# Mutating a minibinder against a PhnB-like protein

The target was a PhnB-like domain-containing protein from Corynebacterium, possibly one domain of a longer chain, and the binder was a 66-residue minibinder.

Target sequence: MTNSLHPYFGFAGNAAEAMTFYQSVFGGELQIMTFEQGGAGEFASNPQAVMHSQLIVNESWFLMAADSEDATSEGHSTPRITVAISGSDNQLEAQTAQFNKLAESGNVVMPLEKQMWGAVYGQVVDKFGVTWQFNIGG

Starting design: DFLKEIFRLVREMLASERVERQEIGEKIIRIPEKEPNMSEGRRERMIRFIRNQRAWGDEDERKRNQ

The two are predicted to dock like this:
């Protein structure tokens, strides 16, 4: 019995900017559909807002996002949820670079440092309000 | 409200795998059929939108599985 889980972020109008930024951090194929492009422009208060978007990093790692008409200046759809990124030792260089890109104009909550259990761990809130944590190796 | 619920469910449908996407799509289509204050033309366009999104999801999944 196995299910899949993908983060689905809600933004207050800047989903396209956020997802483009995440593409620059993680790589992958970005697809963005506005309400107008999806054929729902007549039903949307802002037809240029993002109805649905997805960043396909690999076969099992997708990020998704949309602009929510209910979103506030809080900027995200899931308070108290942290996106956890795990990697083996061979991901150290790549994931350190990802952490640093997220930290640009963000707020490092916990610097990326080797821990007593052997892994390199860190936590950062990016400029769009999403909290990421990294656990690399060990 | 009614439109917010439709869009939330369409997004859930697009985030789902094919079997679930078909089932969710059929449930979403029932919502505008039950809305008494929606004109017949607007209802038809909403249902067409929902079906088109389901078809897009099927095509996107097919491309990824090639």
């Amino acid at each position: 019995m196995t299910n899949s889980l993908h983060p689905y972020f809600g933004f207050a109008g800047n989903a396209a900017e956020a997802m483009t930024f995440y593409q620059s951090v993680f790589g992958g194929e970005l697809q963005i559909m506005t309400f107008e492009q999806g054929g729902a422009g007549e039903f949307a208060s802002n037809p240029q807002a993002v109805m649905h978007s997805q960043l396909i990093v690999n076969e099992s790692w997708f990020l998704m996002a949309a602009d929510s008409e209910d979103a506030t200046s809080e900027g995200h759809s899931t308070p108290r949820i942290t996106v956890a990124i795990s990697g083996s030792d061979n991901q150290l260089e790549a994931q350190t670079a990802q952490f640093n890109k997220l930290a640009e104009s963000g707020n490092v909550v916990m610097p990326l440092e080797k821990q007593m259990w052997g892994a390199v761990y860190g936590q950062v809130v990016d400029k769009f309000g999403v909290t990421w944590q990294f656990n690399i190796g060990g | 409200d009614f439109l917010k619920e439709i869009f939330r469910l369409v997004r859930e449908m697009l985030a789902s795998e094919r079997v679930e996407r078909q089932e969710i799509g059929e449930k979403i289509i029932r919502i505008p059929e039950k809305e008494p204050n929606m004109s017949e033309g607007r209802r038809e366009r909403m249902i067409r939108f929902i079906r088109n999104q389901r078809a897009w999801g099927d095509e996107d999944e097919r491309k990824r599985n090639q």

The starting design met the target with its first and third helices. On helix 1, Phe7 lay against the target's Phe35, Ala40 and Phe43, while Arg11 reached target Tyr8, Ala66 and the backbone of Met51 and Asp67. Helix 3 ran from the target's Glu42 and Phe43, past Gly38 and Met51, to strand residues Gln54, Ile56 and Phe62.

All structures and outcomes here were computed, by comparing predicted interfaces, and none was measured. Each round mutated the template, meaning the best design so far, and was judged against it.

## Round 1: K4R, R8L, E17P, F49H

The predicted verdict on K4R, R8L, E17P and F49H was a large loss, and the template stayed. The variant could not be placed reliably, so its contacts were unknown. Binder Phe49 had covered the target's Gly38, Ala40 and Met51, a nonpolar patch that may suit histidine poorly, though any of the mutations could have been responsible.

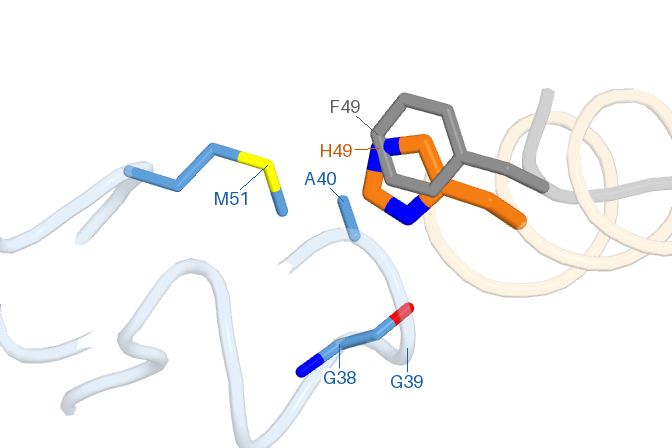
F49H beside target Gly38, Gly39, Ala40 and Met51, with the old side chain gray, the new one orange and target residues blue. Each close-up shows one of several predicted models, with close polar atoms joined by dashes; the description keeps to bonds found in a majority of the models.

## Round 2: F7L, R11I, A15S, R42L

Under F7L, R11I, A15S and R42L, the interface was predicted to become far weaker, and the set was dropped. Again no dependable pose emerged. Isoleucine could not reproduce the side-chain hydrogen bonds from binder Arg11 to the target backbone, nor leucine the salt bridge from binder Arg42 to target Glu42. Either might have mattered.

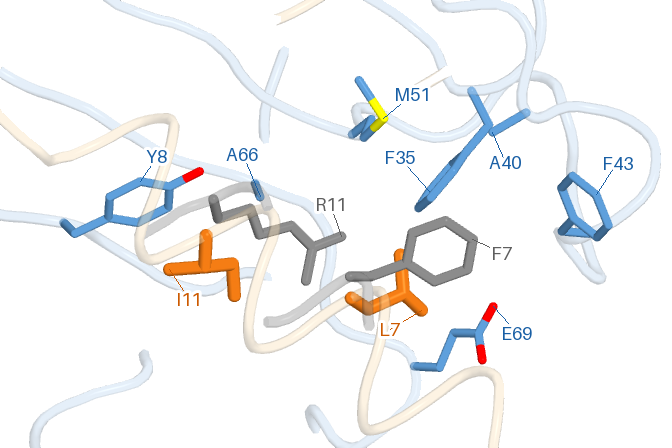
R11I and F7L laid onto the earlier pose, near target Tyr8, Phe35, Phe43 and Met51.

## Round 3: Q53M, D60M

With Q53M and D60M, the binder was predicted to bind far more strongly, and this became the template. Both sites lay on helix 3. Met53 gave up glutamine's hydrogen bond to the target's Gly38 backbone but packed against Met33 as well as Gly38 and Met51. Met60 rested on target Gln31 and Gln54, hydrogen-bonding to the latter through its own backbone.

Nearby, binder Lys63 gained a salt bridge to target Glu29, and binder Arg64 a hydrogen bond to target Gln54. Flexible, nonpolar side chains plausibly seated this helix better, although the two shared the credit.

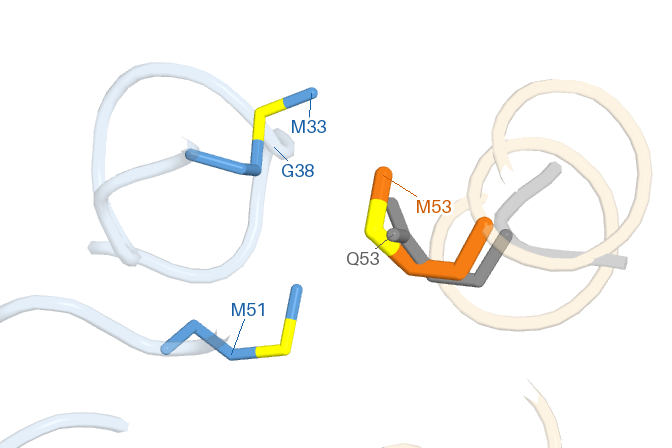
Q53M with target Met33, Gly38 and Met51.

## Round 4: R43M, M60D

One would expect the R43M, M60D variant to bind more weakly than the template, which was retained. Binder position 43 made no lasting contact either way. The restored Asp60 hydrogen-bonded to target Gln31 and Gln54 but lacked methionine's packing, and binder Arg64 lost its hold on Gln54. This suggested that packing at position 60 was worth more than extra polar bonds.

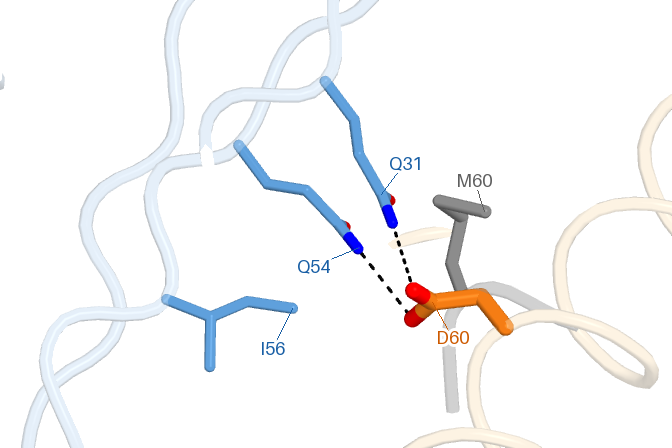
M60D with target Gln31, Gln54 and Ile56.

## Round 5: K4Q, R11W

The K4Q, R11W mutant looked like a step backward in the prediction and was set aside. On helix 1, Gln4 lost lysine's salt bridge to target Asp70. Trp11 hydrogen-bonded to the target's Met51 backbone and spread onto Asp67 and Ser68, but left Tyr8. The lost charge pair or the bulky ring could have explained the decline.

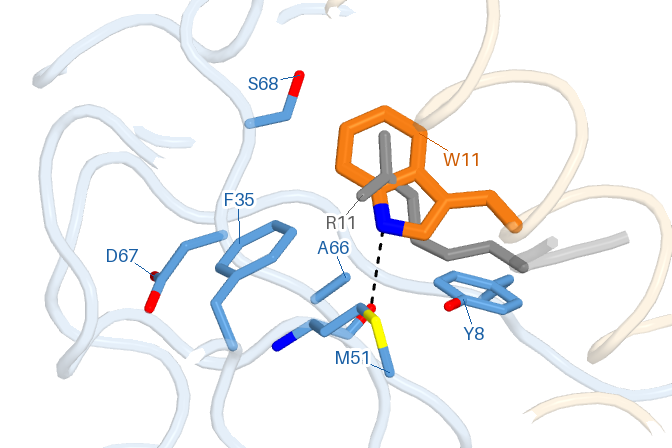
R11W with target Tyr8, Met51, Ala66, Asp67 and Ser68.

## Round 6: R11Q, E12R

For R11Q and E12R, the computed verdict was a gain, and both were carried forward. Binder Gln11 hydrogen-bonded to the target backbone at Met51 and Asp67, where the template's arginine had only packed against nearby residues. A compact amide seemed well suited to those backbone groups. Arg12 made no stable contact, but its charge may have helped near an acidic surface, and binder Arg8 now paired with target Asp70.

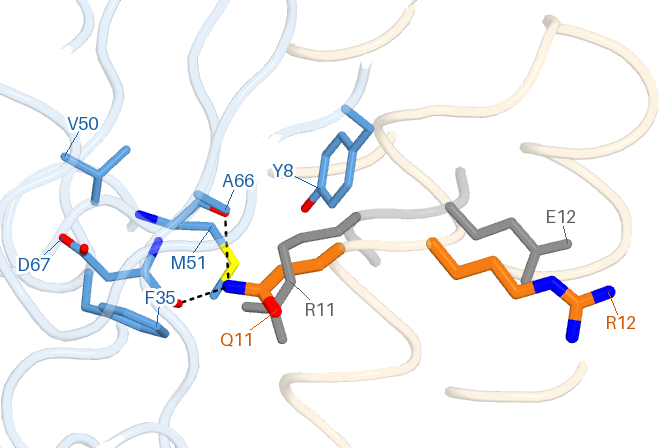
R11Q and E12R near target Tyr8, Met51, Ala66 and Asp67.

## Round 7: F7L, S16A, R18F, K27R

Under F7L, S16A, R18F and K27R, the modelled interface became stronger, giving a new template. Only binder position 7 touched the target consistently. Leucine kept target Phe35, Phe43 and Ala44 while releasing Ala40, Met51 and Glu69, and binder Arg8 lost its salt bridge. The contacts did not explain the gain, but F7L was evidently tolerated here, so it probably had not caused round 2's loss alone.

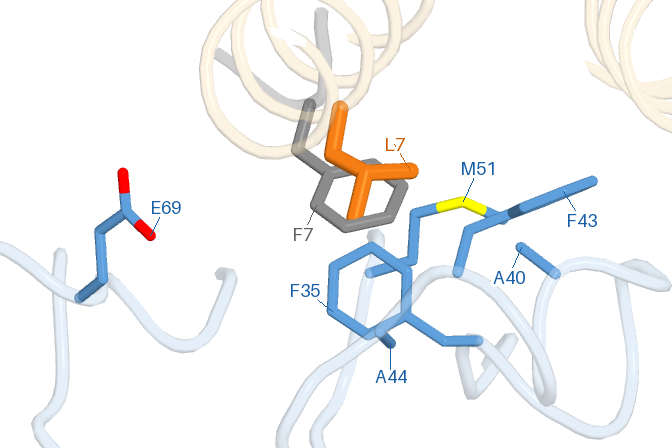
F7L among target Phe35, Ala40, Phe43, Ala44 and Met51.

## Round 8: L3P, E23A, I31M, P32T

Edited by L3P, E23A, I31M and P32T, the binder was expected to bind more strongly, and all were kept. Pro3 leaned on target Phe43, as leucine had. The other sites lay on helix 2, without persistent target contacts. Proline is well tolerated at the start of a helix but disruptive within one, so the benefit may have come from the binder's own fold.

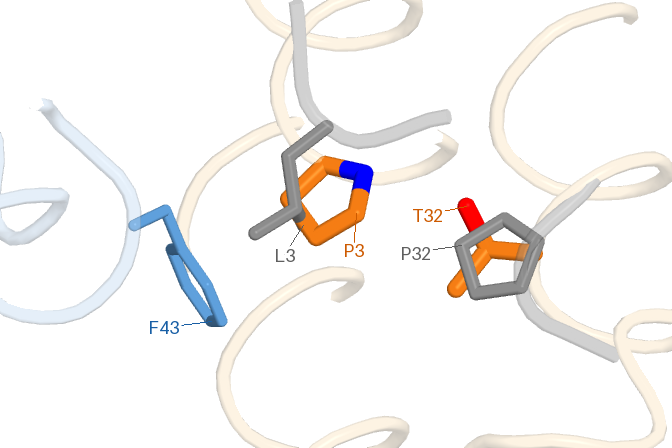
L3P and P32T, shown with target Phe43.

## Round 9: F49V, R64E

One would expect the F49V, R64E variant to bind less tightly, and it was not adopted. The smaller Val49 touched target Gly39 and Ala40 but no longer Gly38 or Met51. Binder Arg64 had hydrogen-bonded to target Gln54 and lain across Ile56, Phe62 and Met64, whereas glutamate reached only Phe62. The binder's Met60 backbone bond and Lys63 salt bridge also disappeared, suggesting that the end of helix 3 had loosened.

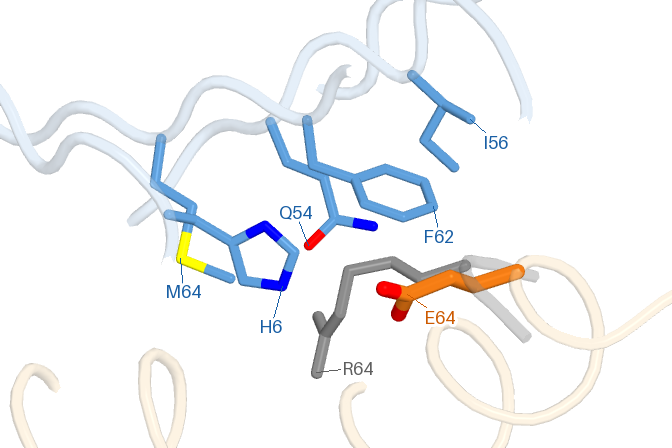
R64E with target Gln54, Ile56, Phe62 and Met64.

## Round 10: R45F, K63N

The R45F, K63N mutant looked like a long step backward in the model and was discarded. Its position on the target was unresolved. Binder Arg45 and Lys63 had formed salt bridges with target Glu42 and Glu29, respectively. Neutral replacements could form neither, which plausibly unmoored helix 3 at both ends.

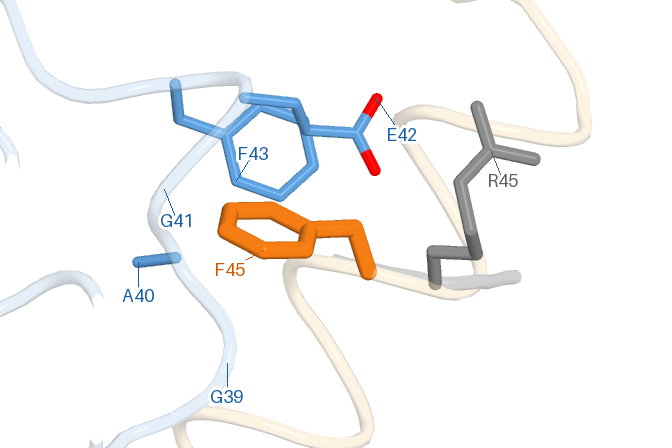
R45F laid onto the earlier pose, beside target Ala40, Glu42 and Phe43.

## Round 11: M31L, E33Q, M60E, K63R

M31L, E33Q, M60E and K63R drew a predicted verdict of loss, leaving the template unchanged. The helix 2 sites stayed clear of the target. Binder Glu60 hydrogen-bonded to target Gln54 but lost the packing on Gln31, consistent with an acid serving less well there. Binder Arg63 only grazed target Glu29, so preserving the charge did not preserve the salt bridge.

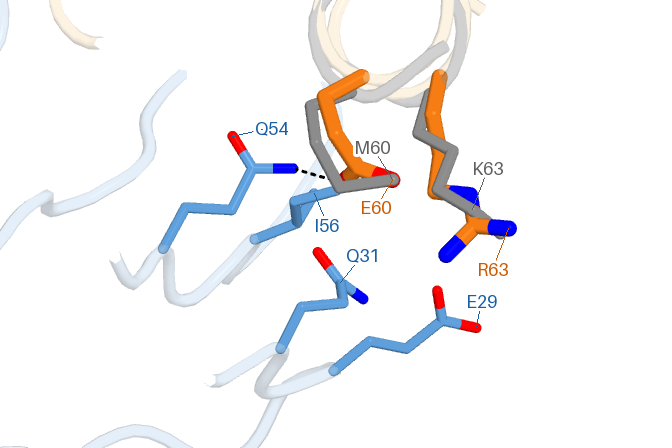
M60E and K63R with target Glu29, Gln31, Gln54 and Ile56.

## Round 12: K4R, V10Y, F49H, R64D

Under K4R, V10Y, F49H and R64D, the interface was expected to become much weaker, and the template stood. No trustworthy pose was found. Binder Lys4 and Val10 had only brushed the target, whereas Phe49 and Arg64 had packed broadly, making their replacement the likelier cause. K4R and F49H had also appeared together in round 1, so they could not be separated.

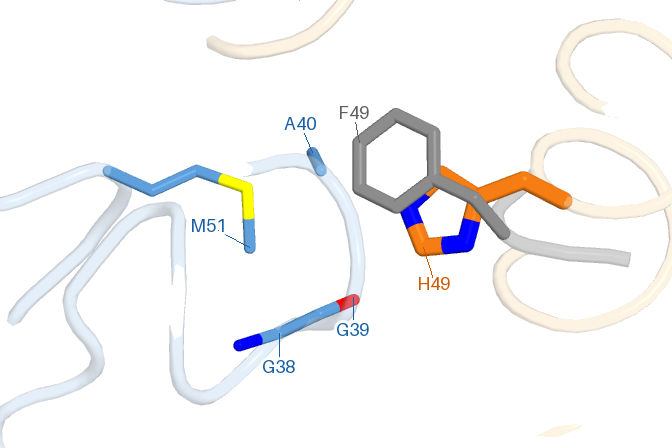
F49H with target Gly38, Gly39, Ala40 and Met51.

## Round 13: R45Q, R64N

With R45Q and R64N, the binder was predicted to bind far less strongly, and neither was kept. Binder Gln45 offered target Glu42 a hydrogen bond in place of a salt bridge, and Asn64 touched only target Ile56. The binder's Met60 backbone bond and Lys63 salt bridge vanished again. Every shorter residue tried at position 64 accompanied a loss, suggesting that arginine's reach mattered.

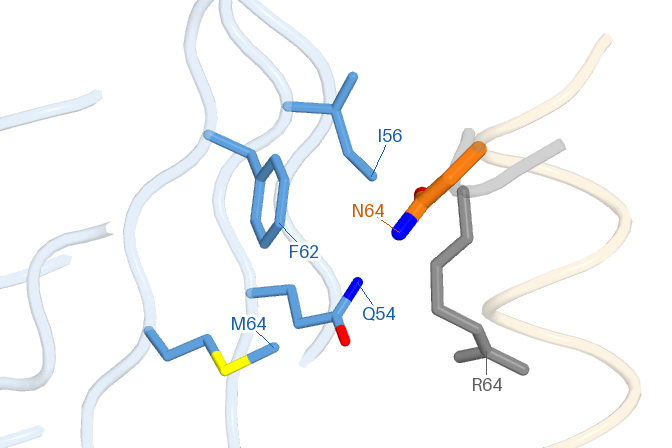
R64N with target Gln54, Ile56, Phe62 and Met64.

## Round 14: L14M, E17M

One would expect the L14M, E17M variant to bind more weakly, so the template remained. Binder Met14 kept leucine's contacts with target Met51 and His52. In the following loop, Met17 could not make glutamate's hydrogen bond to target Ser4, and binder Phe49 also slipped off target Met51. Either lost contact might have contributed.

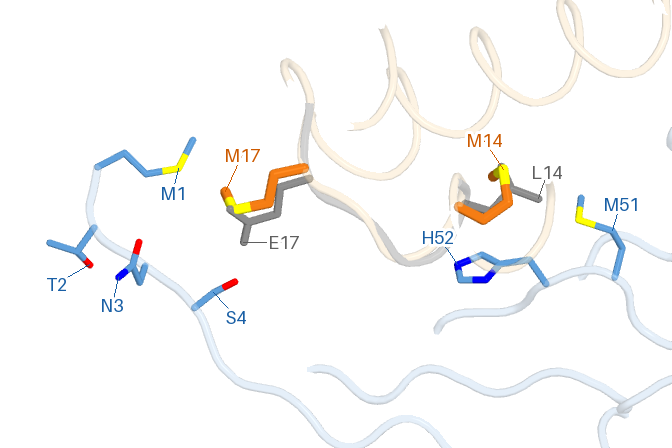
L14M and E17M with target Ser4, Met51 and His52.

## Round 15: P3Y, R42Y, M46I, M53I

The P3Y, R42Y, M46I, M53I mutant looked like a major predicted setback and was rejected. Binder Tyr3, Tyr42 and Ile46 all still met target Phe43, but the salt bridge from position 42 to target Glu42 was gone. The shorter, branched Ile53 no longer reached target Met33, and binder Phe49 left target Met51. Covering Phe43 was apparently not enough.

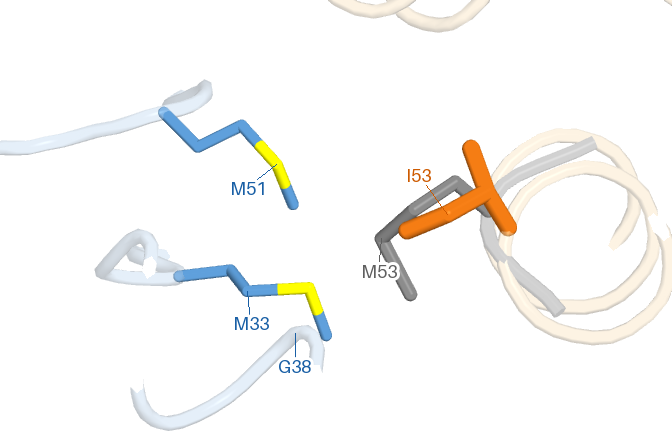
M53I with target Met33, Gly38 and Met51.

## Round 16: A15N, E17Y, W56F, M60V

For A15N, E17Y, W56F and M60V, the computed verdict was a large loss, and the template held. The variant had no reliable placement. In the template, binder Ala15 had sat against target Tyr8, Glu17 had bonded to target Ser4, Trp56 had covered target Met33 and His52, and Met60 had spanned target Gln31 and Gln54. Crowding at position 15 or reduced coverage along helix 3 were possible causes.

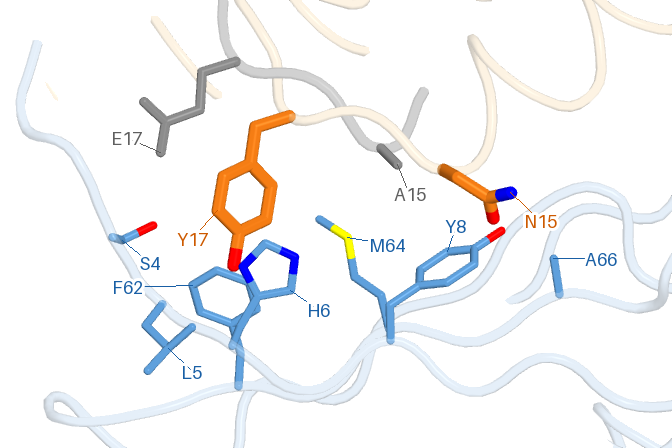
E17Y and A15N laid onto the earlier pose, near target Ser4, His6, Tyr8 and Met64.

## The final design

The best design came from round 8 and carried the mutations of rounds 3, 6, 7 and 8. Its modelled interface was confident, and it was predicted to bind far better than the starting design.

Final sequence: DFPKEILRLVQRMLAAEFVERQAIGERIIRMTEKEPNMSEGRRERMIRFIRNMRAWGDEMERKRNQ

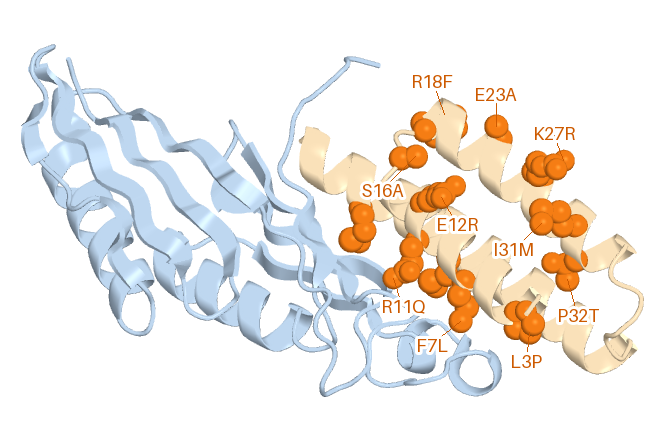
The final complex, with the target pale blue, the binder pale orange and side chains differing from the start as orange spheres.

## What this target wants

The predictions favored a nonpolar core along two helices. Binder Pro3, Leu7 and Met46 surrounded target Phe43, while Leu14, Phe49, Met53 and Trp56 covered the surface around target Gly38, Met33, Met51 and His52. Long, flexible methionines at binder positions 53 and 60 together brought the clearest predicted gain.

Around that core, the predictions favored precisely placed polar groups: binder Gln11 against the target backbone, Glu17 at target Ser4, Arg42 and Arg45 at target Glu42, and Lys63 at target Glu29. Binder Arg64 supplied both a hydrogen bond to target Gln54 and a long chain for packing on the strands.

They disfavored acids at binder position 60, shorter side chains at 49, 53 and 64, and removal of the positive charges facing the target's glutamates. Because mutations always came in groups, these preferences remained inferences.